Scientist: The target is a DUF306 domain-containing protein from Halomonas, with this sequence: MKTGNNTMKSKWLKIGLISLSILVAGCHTYSVGHTSDLPDEPLTNTYWKLVTLGDNLVTTAENLREAHMVLHTDNARLAGSTGCNSFTGRYQAEGKYLTFGQVATTKMACAATQMRNEQKMLSTFKQVAKWRIKGSTLLLEDTNGKPLAELEAVHLY

The starting minibinder is: MTLEEAKEEAREFIREYIEKAKERGLSLEEALEFRKKLNQMERELRRLFREAKRQGEDVEKEYLEFLDEIDGGQNKVFSAVGLVEEVN

Predicted starting complex, target first:
Amino acid sequence: MKTGNNTMKSKWLKIGLISLSILVAGCHTYSVGHTSDLPDEPLTNTYWKLVTLGDNLVTTAENLREAHMVLHTDNARLAGSTGCNSFTGRYQAEGKYLTFGQVATTKMACAATQMRNEQKMLSTFKQVAKWRIKGSTLLLEDTNGKPLAELEAVHLY
Amino acid sequence: MTLEEAKEEAREFIREYIEKAKERGLSLEEALEFRKKLNQMERELRRLFREAKRQGEDVEKEYLEFLDEIDGGQNKVFSAVGLVEEVN
Repeated sequence: MKTGNNTMKSKWLKIGLISLSILVAGCHTYSVGHTSDLPDEPLTNTYWKLVTLGDNLVTTAENLREAHMVLHTDNARLAGSTGCNSFTGRYQAEGKYLTFGQVATTKMACAATQMRNEQKMLSTFKQVAKWRIKGSTLLLEDTNGKPLAELEAVHLY
Repeated sequence: MTLEEAKEEAREFIREYIEKAKERGLSLEEALEFRKKLNQMERELRRLFREAKRQGEDVEKEYLEFLDEIDGGQNKVFSAVGLVEEVN
């Protein structure tokens, strides 16, 4: 028998993580760091993490998935998690307009906070009519342009 | 565990539960355990995808496709035991 832990770590560490942090010394970042000037993320095929519903910050329970959605271009499929249950459905997007069709969710119980957030998120989906993106931030709005939810694009960084 | 091994493990786990759900159903305890374990596997998979991306692999599209595959598989398991609801 050999020591079992030395091979798992070495396959990830061989590359080294040298990349980004070393270049900070260039001072290039502090003046140009406002993310609002970055190119807008695409609405579709983006992982959108739910940040706020109305005025309330959304949190993630330790053993549950974070609340999020993806608007897949394949078959106009809406999918994600409420932070408690997963959901699927369809969407229609045209110009600035976005509507969600009927959504199916799994039906497992969670703690009261996650159940409230789920109900708010699903209720919000019924009201969404418009969207806007600035950089990595997505706002979902009702027919009158009232903000309903704020989401943030999350990449594999 | 490699990213490909983790993906196959998740696929096999989902297939196992689809078969179980269709043949004999699941107790509530089994459904809760399925969700818990699948959530753990998804977190590990996201970590592995991040490692691959950090190493320069172009895996963002693959990640979203795999996430969709997980979501679809979970829906099949819960649908087979009547734990899916349409929201109106």

Colleague: All the structures and outcomes here are computer predictions, with nothing measured in a lab.

Scientist: What does E60S+Y63E+E86K do? The binder's E60 hydrogen-bonds to target H155 and the L156 backbone, its Y63 rests on L156, and its E86 hydrogen-bonds to target Q102.

Colleague: It is expected to hurt badly. K86 still touches Q102 without the hydrogen bond, but S60 and E63 let go of the target, and binder F49 and R50 also leave L156. The loosened cluster around that leucine may be responsible.

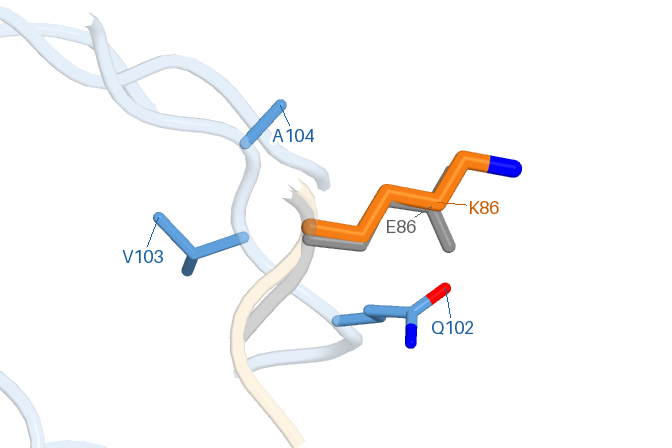
E86K beside target Q102, V103 and A104, with the old side chain gray, the new one orange and target residues blue. Here and below, any dashes link polar atoms that lie close in one sampled model; the discussion ignores those that don't recur across predictions.

Scientist: And L32V+D71S? L32, in the binder's second helix, touches target M108, while D71, in its third, forms a salt bridge with target R65.

Colleague: Little change is expected, so the starting design remains the current lead. V32 still reaches M108, and S71 only grazes the target. Binder E42 now pairs with R65, perhaps compensating for the lost salt bridge.

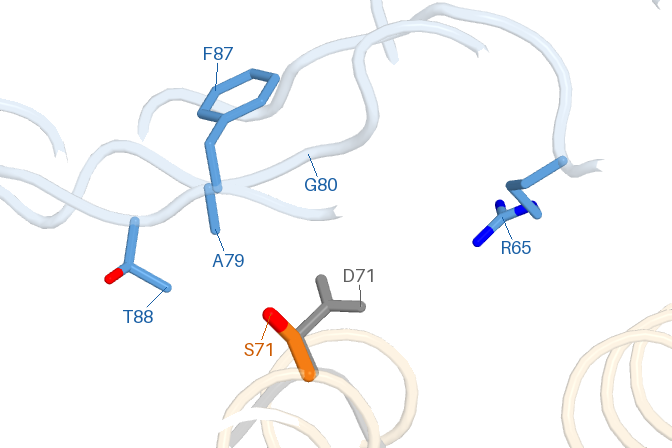
D71S near target R65, A79, F87 and T88.

Scientist: What about R46S+R50W+Y63K? Binder R46 hydrogen-bonds to target Y47 and pairs with target E66, while R50 and Y63 lean on target L156.

Colleague: This mutant is expected to hurt severely. The binder cannot be placed reliably on the target, so there are no new contacts to interpret and no single mutation to blame.

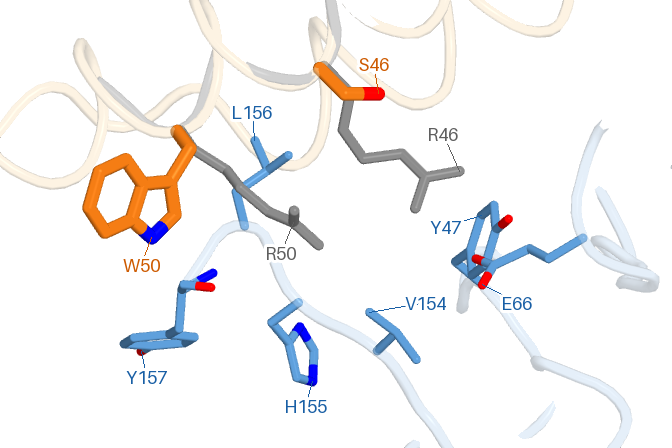
R50W and R46S laid onto the earlier design's pose, near target Y47, E66 and L156.

Scientist: How does N39D+R46G+D68Q fare? Besides R46, it replaces N39, which contacts target R65 and the N63 backbone, and D68, which touches target H72 and forms a salt bridge with R77.

Colleague: It is expected to hurt. Q68 hydrogen-bonds to H72 but gives up the charge pairing, and D39 and G46 make no lasting contact. Those losses probably contribute, and flexible glycine may also weaken the helix.

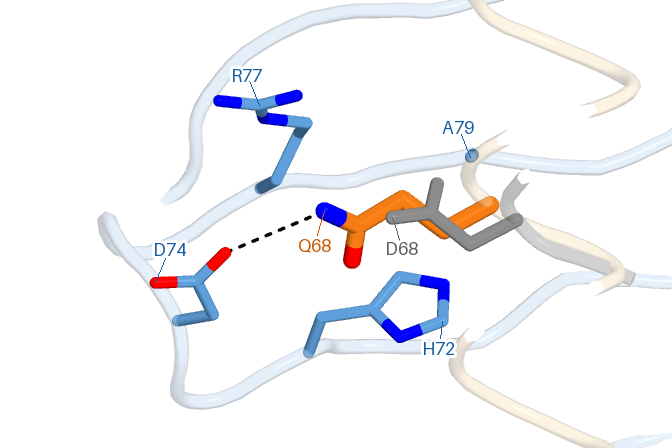
D68Q beside target H72, D74 and R77.

Scientist: What happens with Q74M+N75V? Both sit in the third helix, where Q74 only brushes target R65 and S86, and N75 grazes target T88.

Colleague: The pair is expected to help and becomes the current lead. M74 settles against S86, and V75 against target F87 and T88. Nonpolar side chains seem to fit this face of the target's sheet better than the amides, though neither mutation can be credited alone.

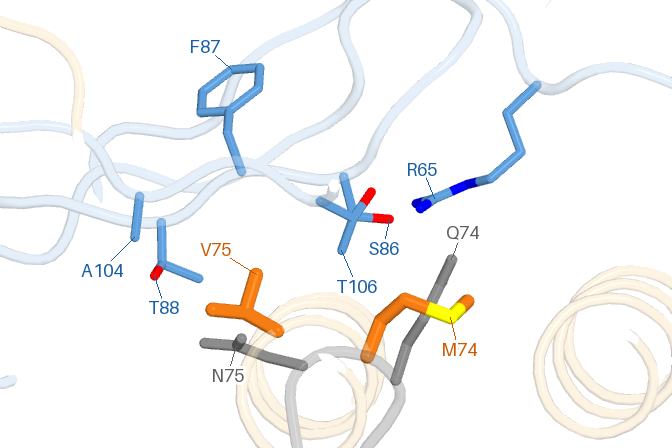
Q74M and N75V facing target S86, F87 and T88.

Scientist: From that lead, what does R50Q+E62K+L64Y do? R50 touches target L156, E62 has no stable partner on the target, and L64 lies against target N45, T46 and Y47.

Colleague: These are expected to hurt a great deal. Q50 keeps L156, and K62 stays unengaged. Y64 touches Y47 and hydrogen-bonds to the target's V154 backbone, but leaves N45 and T46. Tyrosine may be too bulky there, although the charge changes could also matter.

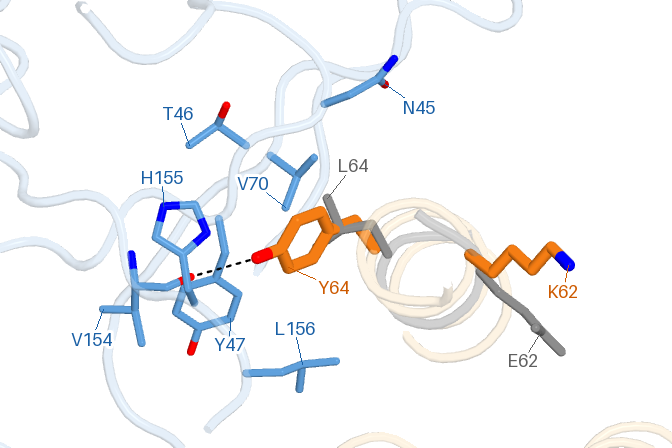
L64Y and E62K with target N45, T46, Y47 and V154.

Scientist: Consider L67N+L83E+E85L. L67 touches target Y47, while L83 and E85, near the binder's C terminus, form backbone hydrogen bonds with target K107 and T105.

Colleague: That combination is expected to hurt sharply. Both backbone bonds survive, and N67 keeps Y47 while hydrogen-bonding to target R65 and H68. The contacts offer no clear explanation, though burying a polar amide may cost more than its bonds repay.

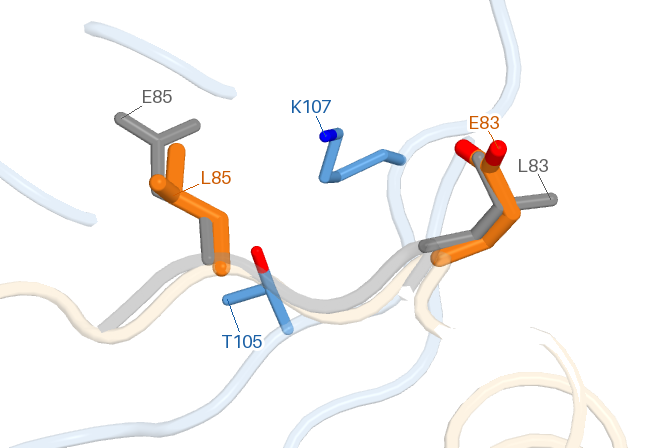
L83E and E85L beside target T105 and K107.

Scientist: And D58N+F78T? D58 sits in a binder loop without lasting target contact, and F78 covers target T106 and M108.

Colleague: Together they are expected to hurt greatly. N58 remains unengaged, while T78 reaches T106 but not M108. Losing the aromatic ring's broad contact with methionine is the likeliest cause, though the loop mutation isn't ruled out.

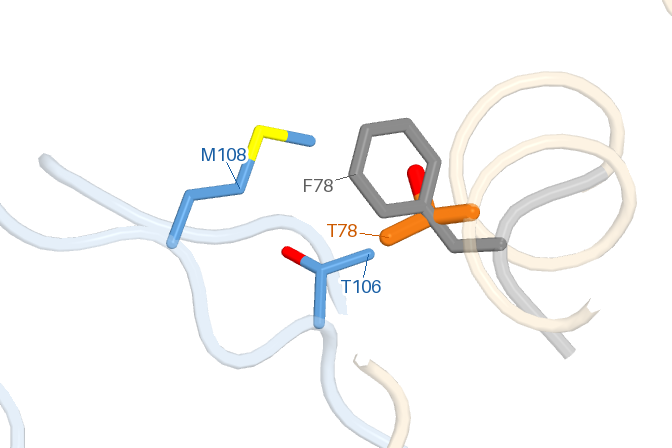
F78T next to target T106 and M108.

Scientist: What about Y63K+D68A? Y63 rests on target L156, and D68 lies against target H72 and R77, pairing with the arginine's charge.

Colleague: On this lead, they are expected to hurt badly. K63 still touches L156 and A68 touches H72, but the salt bridge disappears. Binder R50 also leaves L156, and V75 leaves target T88. Several losses may be adding up.

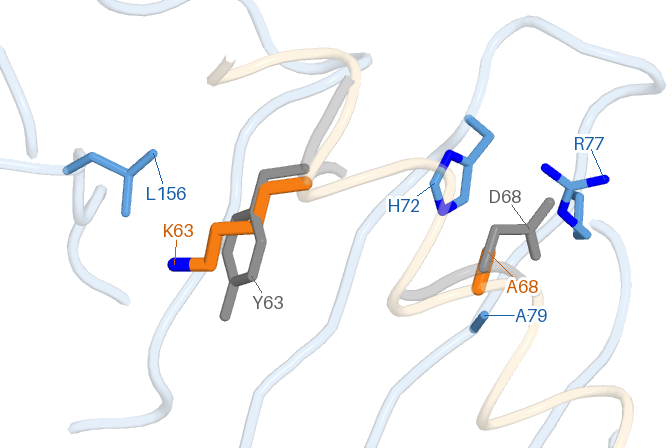
Y63K and D68A with target H72, R77 and L156.

Scientist: E60K+E65K reverses charges in the third helix. E60 holds target H155 and L156, while E65 has no regular target contact. What follows?

Colleague: It is expected to make little difference, and the lead stays. K60 hydrogen-bonds to the target's N45 backbone instead, and K65 remains free. Binder L64 trades target T46 and Y47 for V70. The glutamate's bonds therefore appear replaceable.

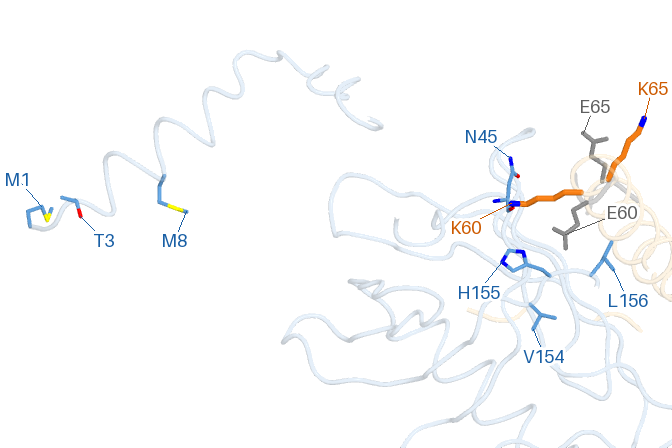
E60K and E65K with target N45, H155 and L156.

Scientist: How about L67V+L83Y+V87Y? L67 touches target Y47, and L83 bonds to the target's K107 backbone. V87, in the binder's strand, pairs with target V103 and touches L122.

Colleague: This one is expected to hurt. Those contacts all persist and Y87 adds target T105, so the cause is unclear. Binder K53 loses its hydrogen bond to the target's L156 backbone, so the altered side-chain sizes may shift the fit.

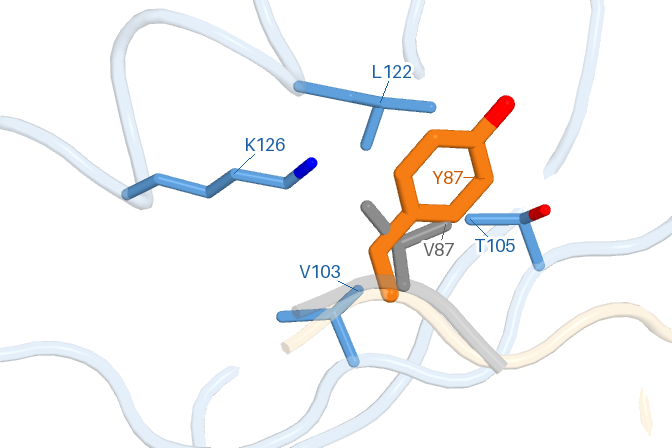
V87Y among target V103, T105, L122 and K126.

Scientist: And E60L+D68Q? E60 bonds to target H155 and L156, and D68 contacts target H72 and R77.

Colleague: The pair is expected to hurt. L60 finds no stable partner, and Q68 hydrogen-bonds to H72 but loses R77. Unlike the tolerated lysine, leucine offers no side-chain hydrogen bond at position 60, which may matter alongside the change at 68.

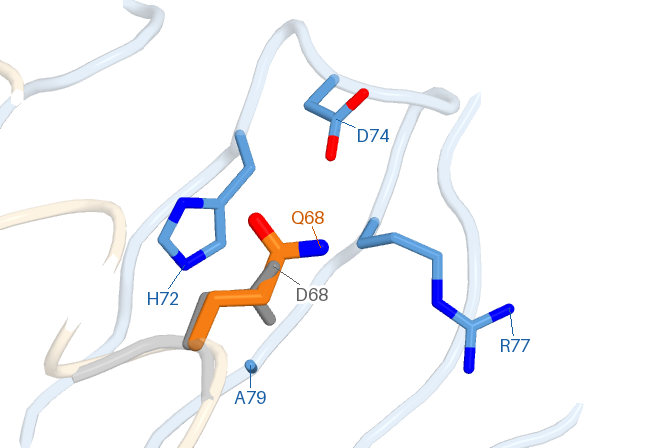
D68Q near target H72, R77 and A79.

Scientist: What does E65D+D68A do? E65 has no lasting target contact, and D68 has its salt bridge to target R77.

Colleague: It is expected neither to help nor to hurt, so it isn't kept. A68 touches only target H72, and D65 sits near the like-charged target D74. The salt bridge seems dispensable, so its loss alone probably doesn't explain Y63K+D68A.

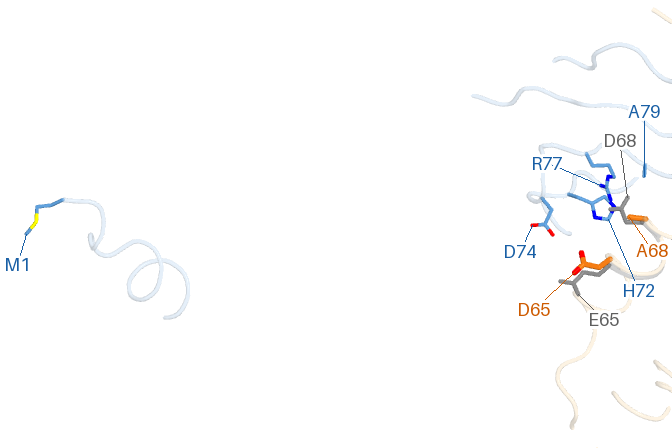
E65D and D68A with target H72, D74 and R77.

Scientist: Take F49I+E62N. Binder F49 presses against target L156, while E62 makes no regular contact across the interface.

Colleague: These mutations are expected to hurt. N62 stays unengaged, and I49 scarcely reaches L156, which also loses its contact with binder R50 and its backbone hydrogen bonds from K53 and E60. The large ring may organize this cluster, though F49I isn't tested alone.

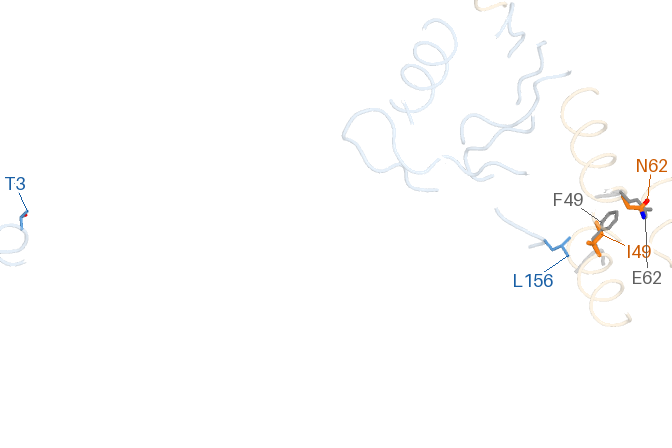
F49I and E62N with target T3 and L156.

Scientist: What about R43Q+Y63H+D68N? R43 has no stable target partner, Y63 touches target L156, and D68 contacts target H72 and R77.

Colleague: The prediction is essentially level, leaving the lead unchanged. Q43 stays free, H63 keeps L156, and N68 touches H72 while hydrogen-bonding to R77. A ring for a ring and an amide of aspartate's size plausibly preserve the fit.

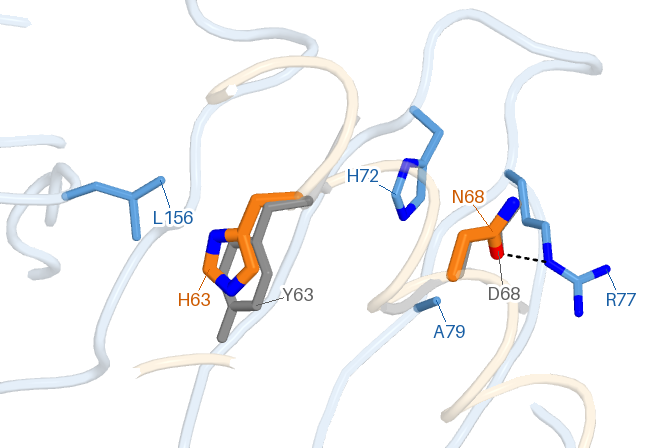
Y63H and D68N beside target H72, R77 and L156.

Scientist: How does D71S+N88V fare? D71 pairs with target R65 and contacts A79 and G80. The binder's terminal N88 hydrogen-bonds to the target's G101 backbone and touches K126.

Colleague: It is expected to help, and both mutations join the current lead. S71 hydrogen-bonds to R65 and the G80 backbone, while binder E42 takes up the salt bridge. V88 nestles among target G101, V103, F125 and K126, forming backbone bonds with Q102 and V103. Valine favors strands and may extend the pairing with the target's sheet, but its share isn't separated from serine's.

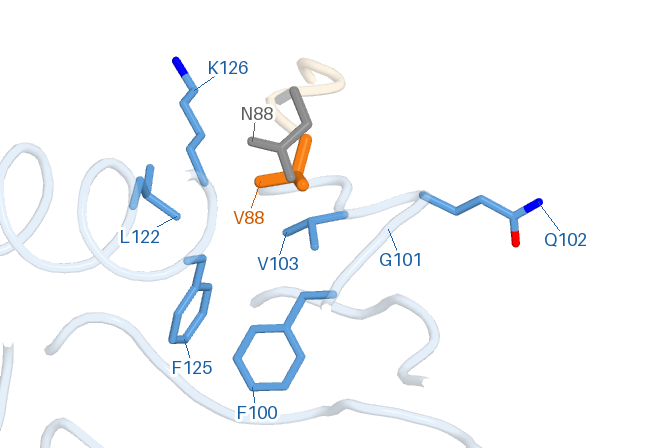
N88V among target G101, Q102, V103, F125 and K126.

Scientist: From there, what does R43M+R50H do? R43 grazes target N63, and R50 leans on target L156.

Colleague: No real change is expected, and the lead stands. M43 has no lasting contact. H50 keeps L156 and adds packing and a backbone hydrogen bond at target Y157, so extra contacts need not improve a prediction.

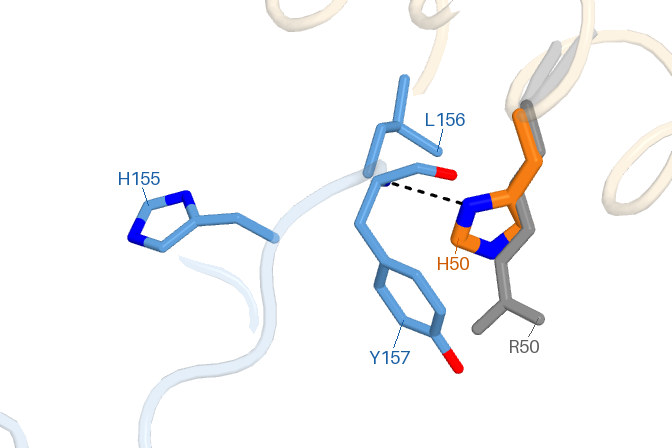
R50H beside target H155, L156 and Y157.

Scientist: And L32V+Y63K+D68A? L32 touches target M108, Y63 rests on target L156, and D68 contacts target H72 and R77.

Colleague: This mutant is expected to help and becomes the current lead. V32, K63 and A68 keep M108, L156 and H72 respectively, without the R77 salt bridge. Binder R46 gains packing and a hydrogen bond with target Y47, and the L67 backbone bonds to target R65. Y63K+D68A is strongly unfavorable in the earlier lead, so its effect seems to depend on L32V, on D71S+N88V, or on both. The contacts don't settle why.

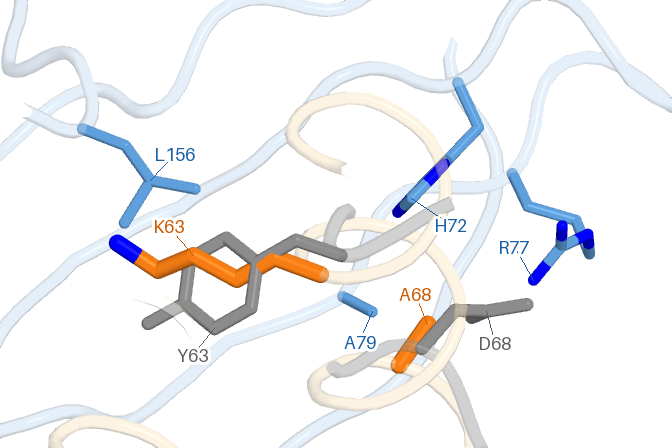
Y63K and D68A near target H72, R77, A79 and L156.

Scientist: Which design is best overall?

Colleague: That one, carrying L32V+Y63K+D68A+D71S+Q74M+N75V+N88V. It is predicted to be far better than the start, with a confidently modelled interface: MTLEEAKEEAREFIREYIEKAKERGLSLEEAVEFRKKLNQMERELRRLFREAKRQGEDVEKEKLEFLAEISGGMVKVFSAVGLVEEVV

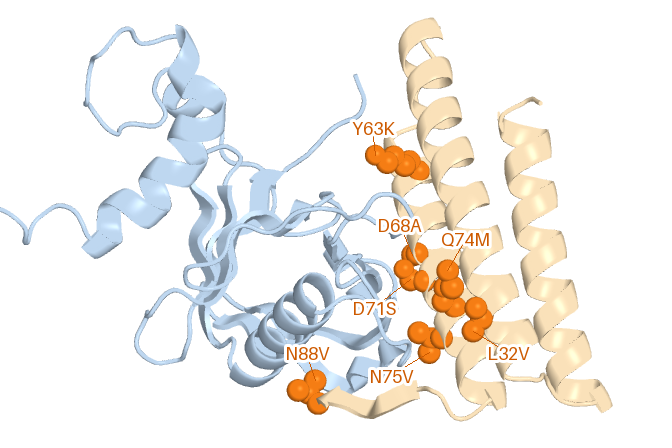
The whole final complex, with the target pale blue, the binder pale orange and side chains that differ from the start as orange spheres.

Scientist: What does this target want from a binder?

Colleague: The predictions favor nonpolar packing combined with strand pairing. The binder's tail runs along the backbone of target Q102 to K107, with valines at 87 and 88 against target V103 and its neighbors. Binder M74 and V75 cover target S86 and F87. They also favor phenylalanines at 78 and 49, against target M108 and L156 respectively, and leucines at 64 and 67 against target Y47. Target R65 gets polar partners in binder E42 and S71, while binder R46 and E60 hydrogen-bond to target Y47 and H155.

They disfavor mutants that shrink those phenylalanines, replace those leucines, strip R46 or put tyrosine at 87, although each of those changes comes with other mutations. A salt bridge from binder position 68 appears optional, and lysine at 63 with alanine at 68 is favored only in the final combination.